# Redesigning a minibinder for a Chitinophaga peroxiredoxin

Target, a peroxiredoxin family protein from Chitinophaga (possibly a single domain): MVVIVFSVDCDHCKHLTTDIIKNIDKFKNKQVLMITPFGPQPMAQYYSDFKIANYPTITMASEPTRQIMYFYNLKEFPGVYFYDKKGNLIEKHFEGGVTAADLLK

Starting binder: MTFEEFFDLAKEKRIKNFGKIDEKEYKKDAREFWDKYKKDGIPDDIILFIAIINPKMTILKKQ

The predicted pose of the binder on its target:
Amino acid sequence: MVVIVFSVDCDHCKHLTTDIIKNIDKFKNKQVLMITPFGPQPMAQYYSDFKIANYPTITMASEPTRQIMYFYNLKEFPGVYFYDKKGNLIEKHFEGGVTAADLLK
Amino acid sequence: MTFEEFFDLAKEKRIKNFGKIDEKEYKKDAREFWDKYKKDGIPDDIILFIAIINPKMTILKKQ
């Protein structure tokens, strides 16, 4: 599982989202969880704009209390975190400019 | 997986990550989250992760 903490207003986040979609066939066996500290309505707009409903391996969630930001001590969007099949956080992570290729290594 | 199995796992991981919890309040929130989203075909590992962090998150469903 890959967890992506993102902002609906962030250019790096939008570029990463587009790059994942371009490479969605390589994510067949990898769940992608996208979490935003923005409310449900701005999240729904982003979900619609990128047509996320077409990609069943992508789940999107809104966490507006910012607990997700504090959990990771995230300073810059997007934050990217990797989990094994047992749900353990793998030591590899990214903040800021990141590509779909970086998620697939 | 039953709700009780889910809750036991979520509680264990939440305590490890955040320390002490109000178990009664957390169980209430986790129950509401489970009842709302479990039937929507969201993978169990996604449901579990979200409940560990904040069971009050809003999830968008697949169409």

All structures and outcomes here are a model's predictions, untested by experiment.

## Variant 1

The binder's first helix takes asparagine in place of Lys13 and proline in place of Arg14, and its tail takes glutamate in place of Lys62. By the model, this variant is far less likely to bind, so the starting design remains the parent sequence.

The old side chains only graze the target, yet binder Asn17 and Phe18 now lose target Phe71, and binder Ile50 loses target Leu33. Proline cannot donate a backbone hydrogen bond, so it may distort the helix and displace its neighbours.

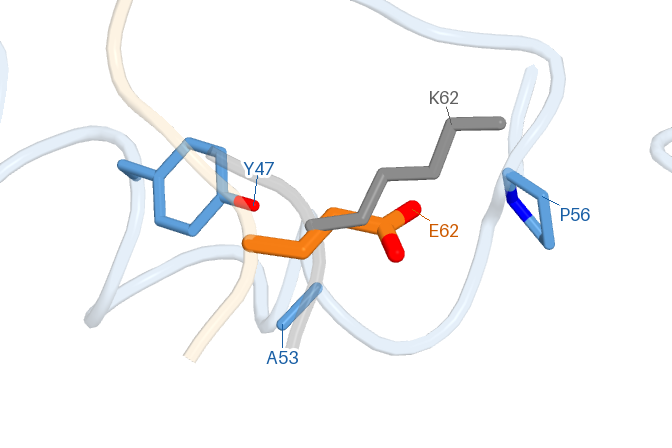
Glutamate in place of binder Lys62 near target Tyr47, Ala53 and Pro56, with the old side chain gray, the new one orange and the target blue. These views use one predicted model apiece and draw its polar contacts as dashes; some don't hold up in repeat predictions, and the text doesn't count them.

## Variant 2

The third helix receives methionine in place of Ile46 and asparagine in place of Ile53. The model rates binding less likely, and both changes are dropped.

Met46 keeps target Leu33 and Thr59 and also reaches Met1, Gln31 and Val32. Binder Ile53 rests against target Ile68 and Phe71, which asparagine only brushes. A polar amide probably makes a poor cover for that hydrophobic surface.

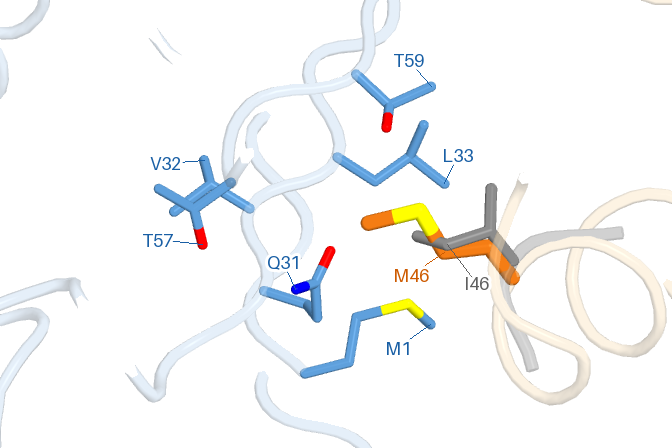
Methionine in place of binder Ile46, with target Met1, Gln31, Val32, Leu33 and Thr59.

## Variant 3

This variant has tyrosine in place of both Asn17 and Phe18 in the first helix, and asparagine in place of Gln63 at the tail's end. It is about as likely to bind, by the model, and the parent sequence stays.

Tyr17 lies against target Phe71 as the asparagine does. Tyr18 gives up that ring and only skims target Gln67, at no evident net cost. Neither amide at binder position 63 holds a steady contact.

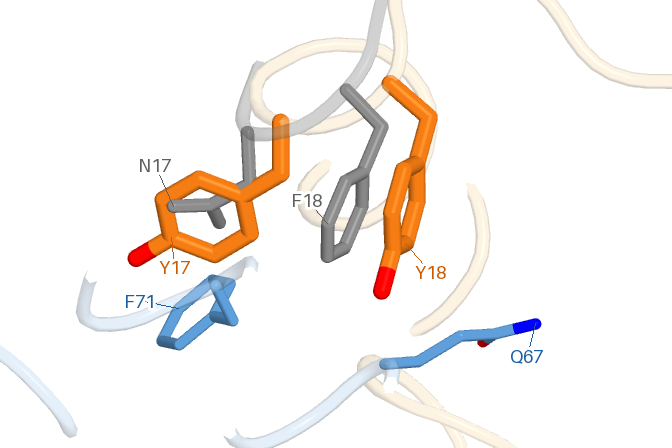
Tyrosines in place of binder Asn17 and Phe18, beside target Gln67 and Phe71.

## Variant 4

With tyrosine in place of Lys13 and tryptophan in place of Phe49, the binder is predicted to be less likely to bind. Neither change is kept.

Tyr13 makes only a glancing contact with target Lys86. In the third helix, Trp49 meets the same target residues as phenylalanine: Met1, Val3, Leu33 and Tyr83. Meanwhile binder Ile53 loses target Ile68, perhaps because the bulkier ring props the helix away.

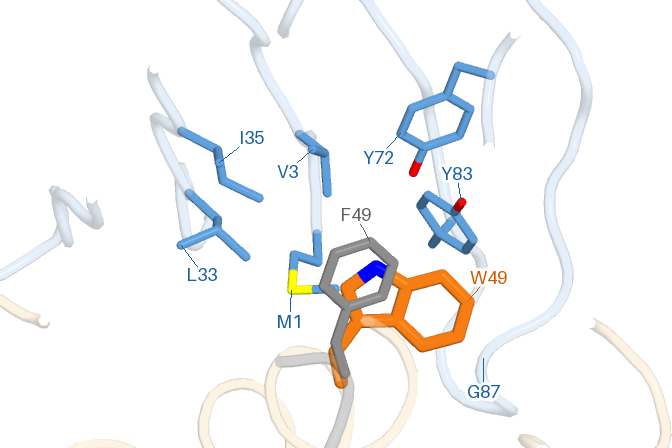
Tryptophan in place of binder Phe49, among target Met1, Val3, Leu33, Tyr72 and Tyr83.

## Variant 5

Next come histidine in place of Phe49 and, in the binder's strand, valine in place of Thr58. The modelled likelihood of binding hardly moves, so the parent sequence is retained.

His49 preserves the ring's packing and adds a hydrogen bond to target Tyr72, which may offset the cost of burying a more polar group. Val58, shaped much like threonine, still touches target Pro40 and pairs through its backbone with target Ser62. The threonine hydroxyl seems dispensable.

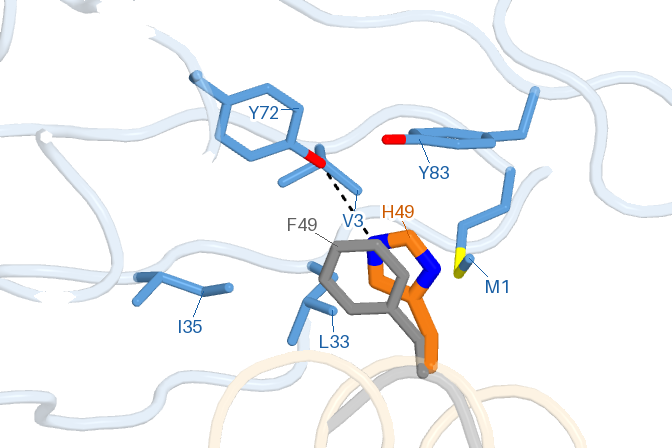
Histidine in place of binder Phe49, with target Met1, Val3, Leu33, Tyr72 and Tyr83.

## Variant 6

The changes are glutamine in place of Asp45, in the third helix, and alanine in place of Met57, just before the strand. This variant is more likely to bind, by the model, and becomes the parent sequence.

Where aspartate hardly reaches target Met1, the longer, neutral glutamine packs against it and hydrogen-bonds to the backbone of target Asp84. Ala57 relinquishes target Ile35 and Ser62 but keeps Glu63. Binder Phe49 also gains target Ile68, Phe71 and Tyr72, suggesting that the helix settles closer. Either change could be responsible.

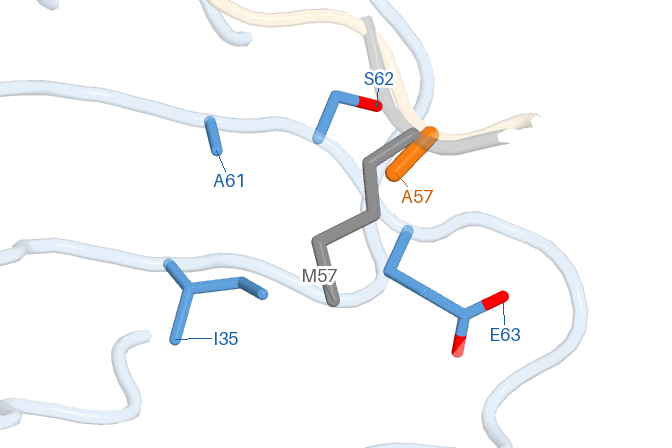
Alanine in place of binder Met57, near target Ile35, Ala61, Ser62 and Glu63.

## Variant 7

Leucine in place of Phe49 is paired with glutamine in place of Asn54, in the loop after the third helix. The model finds binding about equally likely, and the pair is not adopted.

Leu49 retains only target Phe71 and Tyr83 from the ring's broad footprint. Gln54 still touches target Glu63 but lacks asparagine's hydrogen bonds to Glu63 and Thr65, and binder Thr58 leaves target Pro40. The contacts do not explain why these losses cost so little.

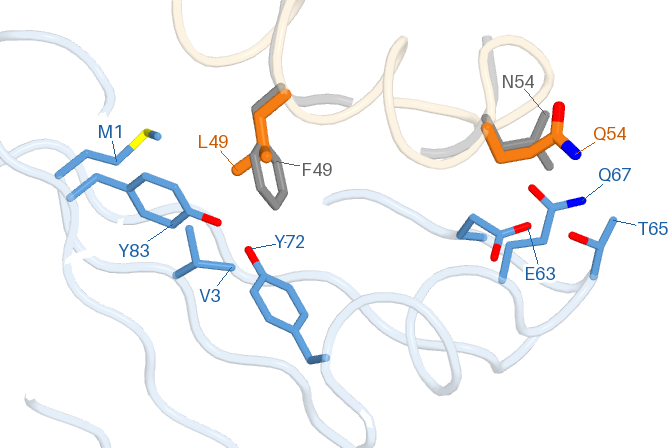
Leucine in place of binder Phe49 and glutamine in place of Asn54, with target Met1, Val3, Glu63, Thr65, Tyr72 and Tyr83.

## Variant 8

Here the binder carries isoleucine in place of Lys13, tyrosine in place of Phe18 and isoleucine in place of Asn54. Binding is far less likely, by the model, and the variant is discarded.

No reliable bound arrangement emerges, so only the parent's contacts offer clues. Tyr18 is tolerated in variant 3, which points toward the isoleucines. Ile54 would set a nonpolar side chain against target Glu63 and Thr65, where even variant 7 keeps an amide.

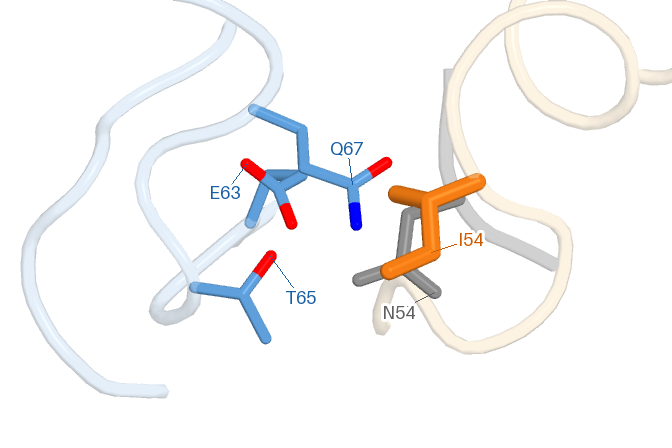
Isoleucine in place of binder Asn54, with target Glu63, Thr65 and Gln67.

## Variant 9

Arginine in place of Lys13, leucine in place of Phe49 and valine in place of Ile59 give a binder that the model considers more likely to bind. All are carried into the new parent sequence.

Arg13 hydrogen-bonds to the backbone of target Gly87, which lysine merely grazes. Leu49 again narrows its packing to target Phe71 and Tyr83, while Val59, in the strand, stays marginal. Elsewhere, binder Phe18 gains target Tyr70, Asn54 gains target Gln67, and the backbone of binder Lys62 bonds to target Tyr47. Arginine is a plausible contributor, though nothing isolates it.

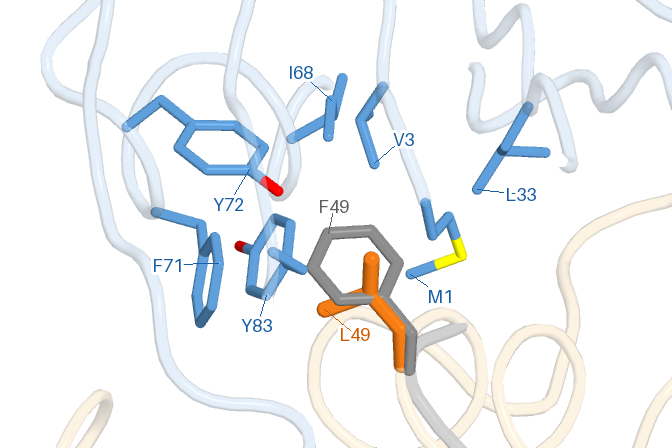
Leucine in place of binder Phe49, with target Leu33, Ile68, Phe71, Tyr72 and Tyr83.

## Variant 10

This variant puts tyrosine in place of each of Asn17, Phe18 and Ile46. Its predicted chance of binding falls sharply, leaving the parent sequence unchanged.

Tyr17 keeps target Phe71, but Tyr18 loses phenylalanine's close fit against target Gln67, Tyr70 and Phe71. Tyr46 adds packing with target Gln31 and a hydrogen bond to the Val32 backbone. However, binder Arg14 and Gln45 lose their bonds to target Gln67 and Asp84. The first two changes are tolerated in variant 3, so bulk at position 46 is a suspect, although the parent now differs.

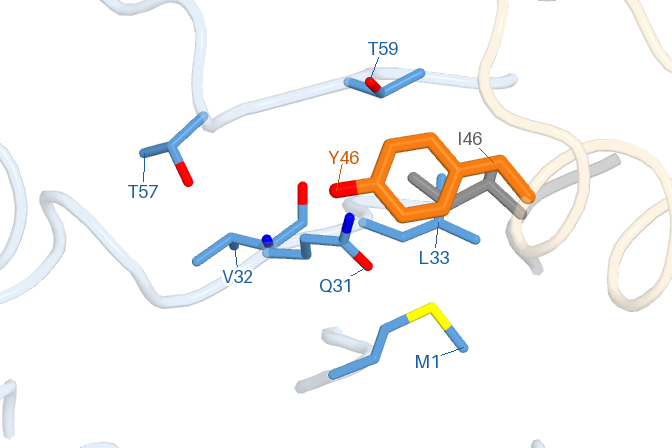
Tyrosine in place of binder Ile46, with target Met1, Gln31, Val32, Leu33 and Thr59.

## Variant 11

The binder takes glutamine in place of Arg13, tryptophan in place of Phe18, arginine in place of Pro43 and proline in place of Ile52. By the model it is less likely to bind, and it is set aside.

Trp18 preserves phenylalanine's contacts, and Arg43, in a loop, packs against target Gln31. But Gln13 loses the bond to target Gly87, and Pro52 abandons target Phe71. Binder Leu49 leaves that ring too, and Arg14 releases target Gln67. Proline may be deforming the third helix.

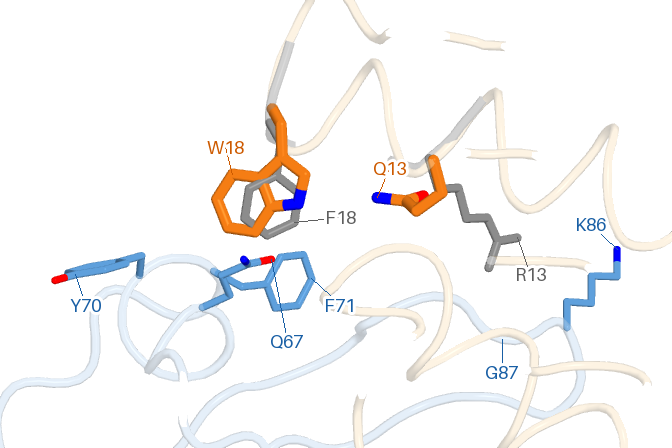
Tryptophan in place of binder Phe18 and glutamine in place of Arg13, with target Gln67, Tyr70, Phe71, Lys86 and Gly87.

## Variant 12

Tyrosine in place of Arg13 accompanies phenylalanine in place of Leu49. The model judges binding less likely, so the parent sequence stands.

Phe49 recovers its broad footprint, including target Val3, Leu33 and Tyr72. Tyr13, however, has no steady partner, binder Phe18 loses target Tyr70, and Gln45 loses its bond to target Asp84. Wider packing at one position evidently need not improve the whole interface.

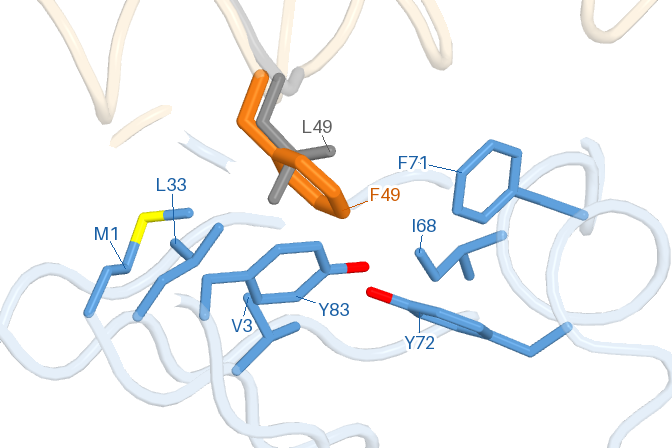
Phenylalanine in place of binder Leu49, with target Val3, Leu33, Ile68, Phe71, Tyr72 and Tyr83.

## Variant 13

This variant has glutamate in place of Asp8, serine in place of Pro43, leucine in place of Ile50 and alanine in place of Lys62. It is more likely to bind, by the model, and takes over as the parent sequence.

Ser43 hydrogen-bonds to target Gln31, as proline cannot, and binder Gln45 joins it. Leu50, branching farther from the backbone than isoleucine, extends from target Leu33 to Ile35 and Ala61. Ala62 keeps target Tyr47 and Ala53 and adds Pro56. Binder position 8 remains out of contact, and Ala57 loses target Glu63. The gain may be shared among several changes.

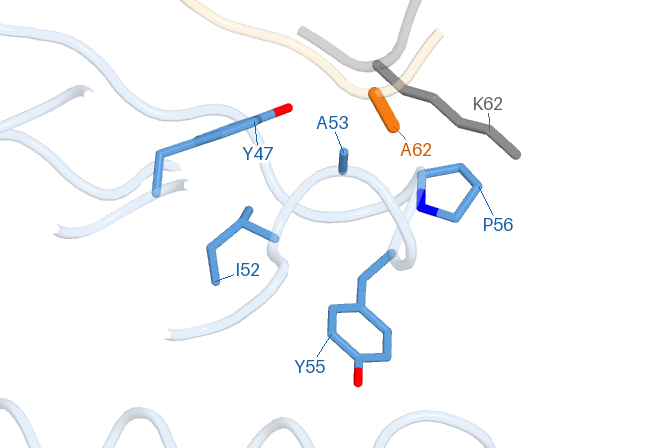
Alanine in place of binder Lys62, with target Tyr47, Ala53 and Pro56.

## Variant 14

With phenylalanine in place of Arg13, aspartate in place of Asn54 and alanine in place of Lys61, binding becomes far less likely in the model. The changes are rejected.

The complex cannot be placed with confidence. In the parent, Arg13 now only skims target Gly87 and Asn88, while binder Lys61 bonds to target Tyr47 and the Pro56 backbone. Alanine would remove the side chain's bonding ability, and Asp54 would bring a negative charge beside target Glu63. Either could hurt.

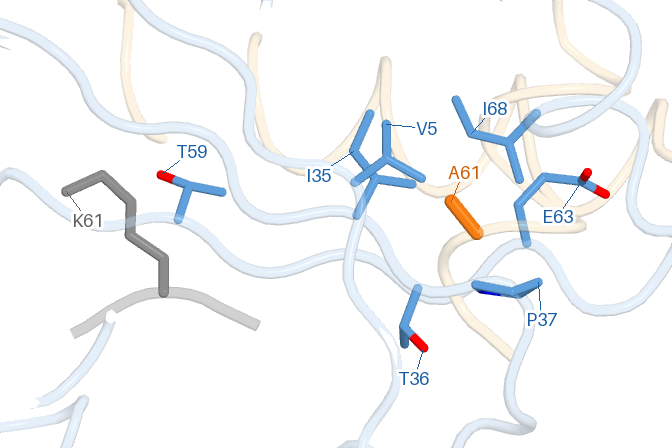
Alanine in place of binder Lys61, overlaid on the parent's pose, with target Ile35, Thr36, Pro37, Thr59 and Glu63 shown.

## Variant 15

The changes are tryptophan in place of Arg13, valine in place of Ile53, leucine in place of Thr58 and isoleucine in place of Val59. The model makes this variant far less likely to bind, and none is retained.

Again there is no trustworthy pose. Valine could leave a gap where binder Ile53 meets target Gln67, Ile68 and Phe71. Leucine lacks the strand-favoring beta branch of threonine and valine, so it might weaken pairing with target Ser62. The cause remains unresolved.

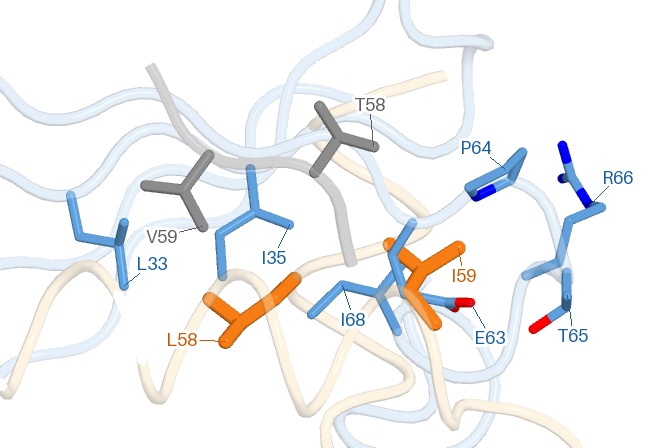
Leucine in place of binder Thr58 and isoleucine in place of Val59, overlaid on the parent's pose, with target Leu33, Ile35, Glu63 and Ile68.

## Variant 16

Leucine in place of Phe18, methionine in place of Leu49 and arginine in place of Ala62 leave the binder far less likely to bind, by the model. The parent sequence is kept.

Leu18 only brushes target Phe71, and Met49 leaves that ring for target Met1, Val3 and Leu33, keeping Tyr83. Arg62 trades the bond to target Tyr47 for bonds to the Ile52 and Ala53 backbones. Binder Arg13 gains a bond to target Lys86, but Arg14 and Ile53 lose target Gln67, and Gln45 loses target Asp84. Loosening around Gln67 and Phe71 may outweigh the additions.

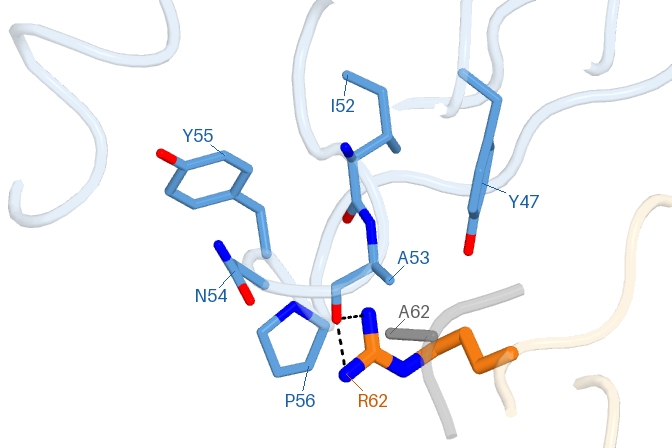
Arginine in place of binder Ala62, with target Tyr47, Ile52, Ala53 and Pro56.

## What this target wants from a binder

The best design is variant 13, combining the changes of variants 6, 9 and 13. By the model, it is far more likely to bind than the start, with a confidently predicted interface.

Final binder: MTFEEFFELAKERRIKNFGKIDEKEYKKDAREFWDKYKKDGISDQIILLLAIINPKATVLKAQ

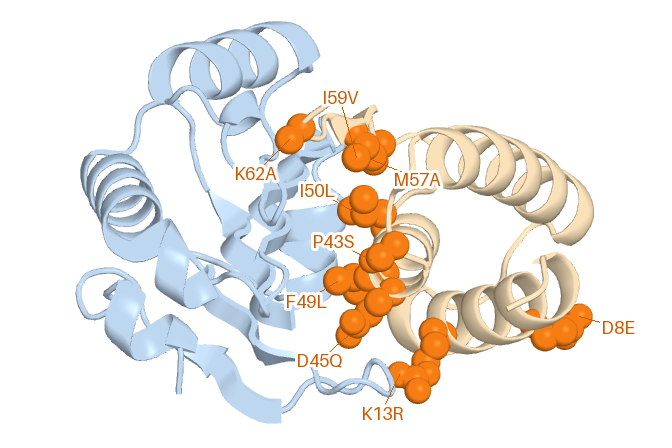
The final complex, with the target pale blue, the binder pale orange and side chains that differ from the start as orange spheres.

The predictions favor hydrophobic cover for target Phe71 and its surroundings, from binder Phe18, Leu49, Ile52 and Ile53, with Asn17 alongside. Medium aliphatic side chains at binder positions 46 and 50 suit target Leu33. The binder's strand pairs with target Met60 and Ser62, using a small beta-branched residue at 58 and leucine at 60, which lies against target Met43, Ala44 and Tyr47.

Around this core, the model prefers hydrogen-bonding side chains: binder Ser43 and Gln45 for target Gln31 and Asp84, Arg14 for target Gln67, and a neutral amide at 54 for target Glu63. Binder Lys61 and a small Ala62 hold the tail near target Tyr47 and Pro56. Arginine fares best at binder position 13, although its hydrogen bond does not persist.

The predictions argue against prolines inside the binder's helices, hydrophobic residues at 13, extra bulk at 46, tryptophan at 49, smaller or polar residues at 53, and nonpolar or acidic ones at 54. Because every variant combines changes, each of these preferences is an inference.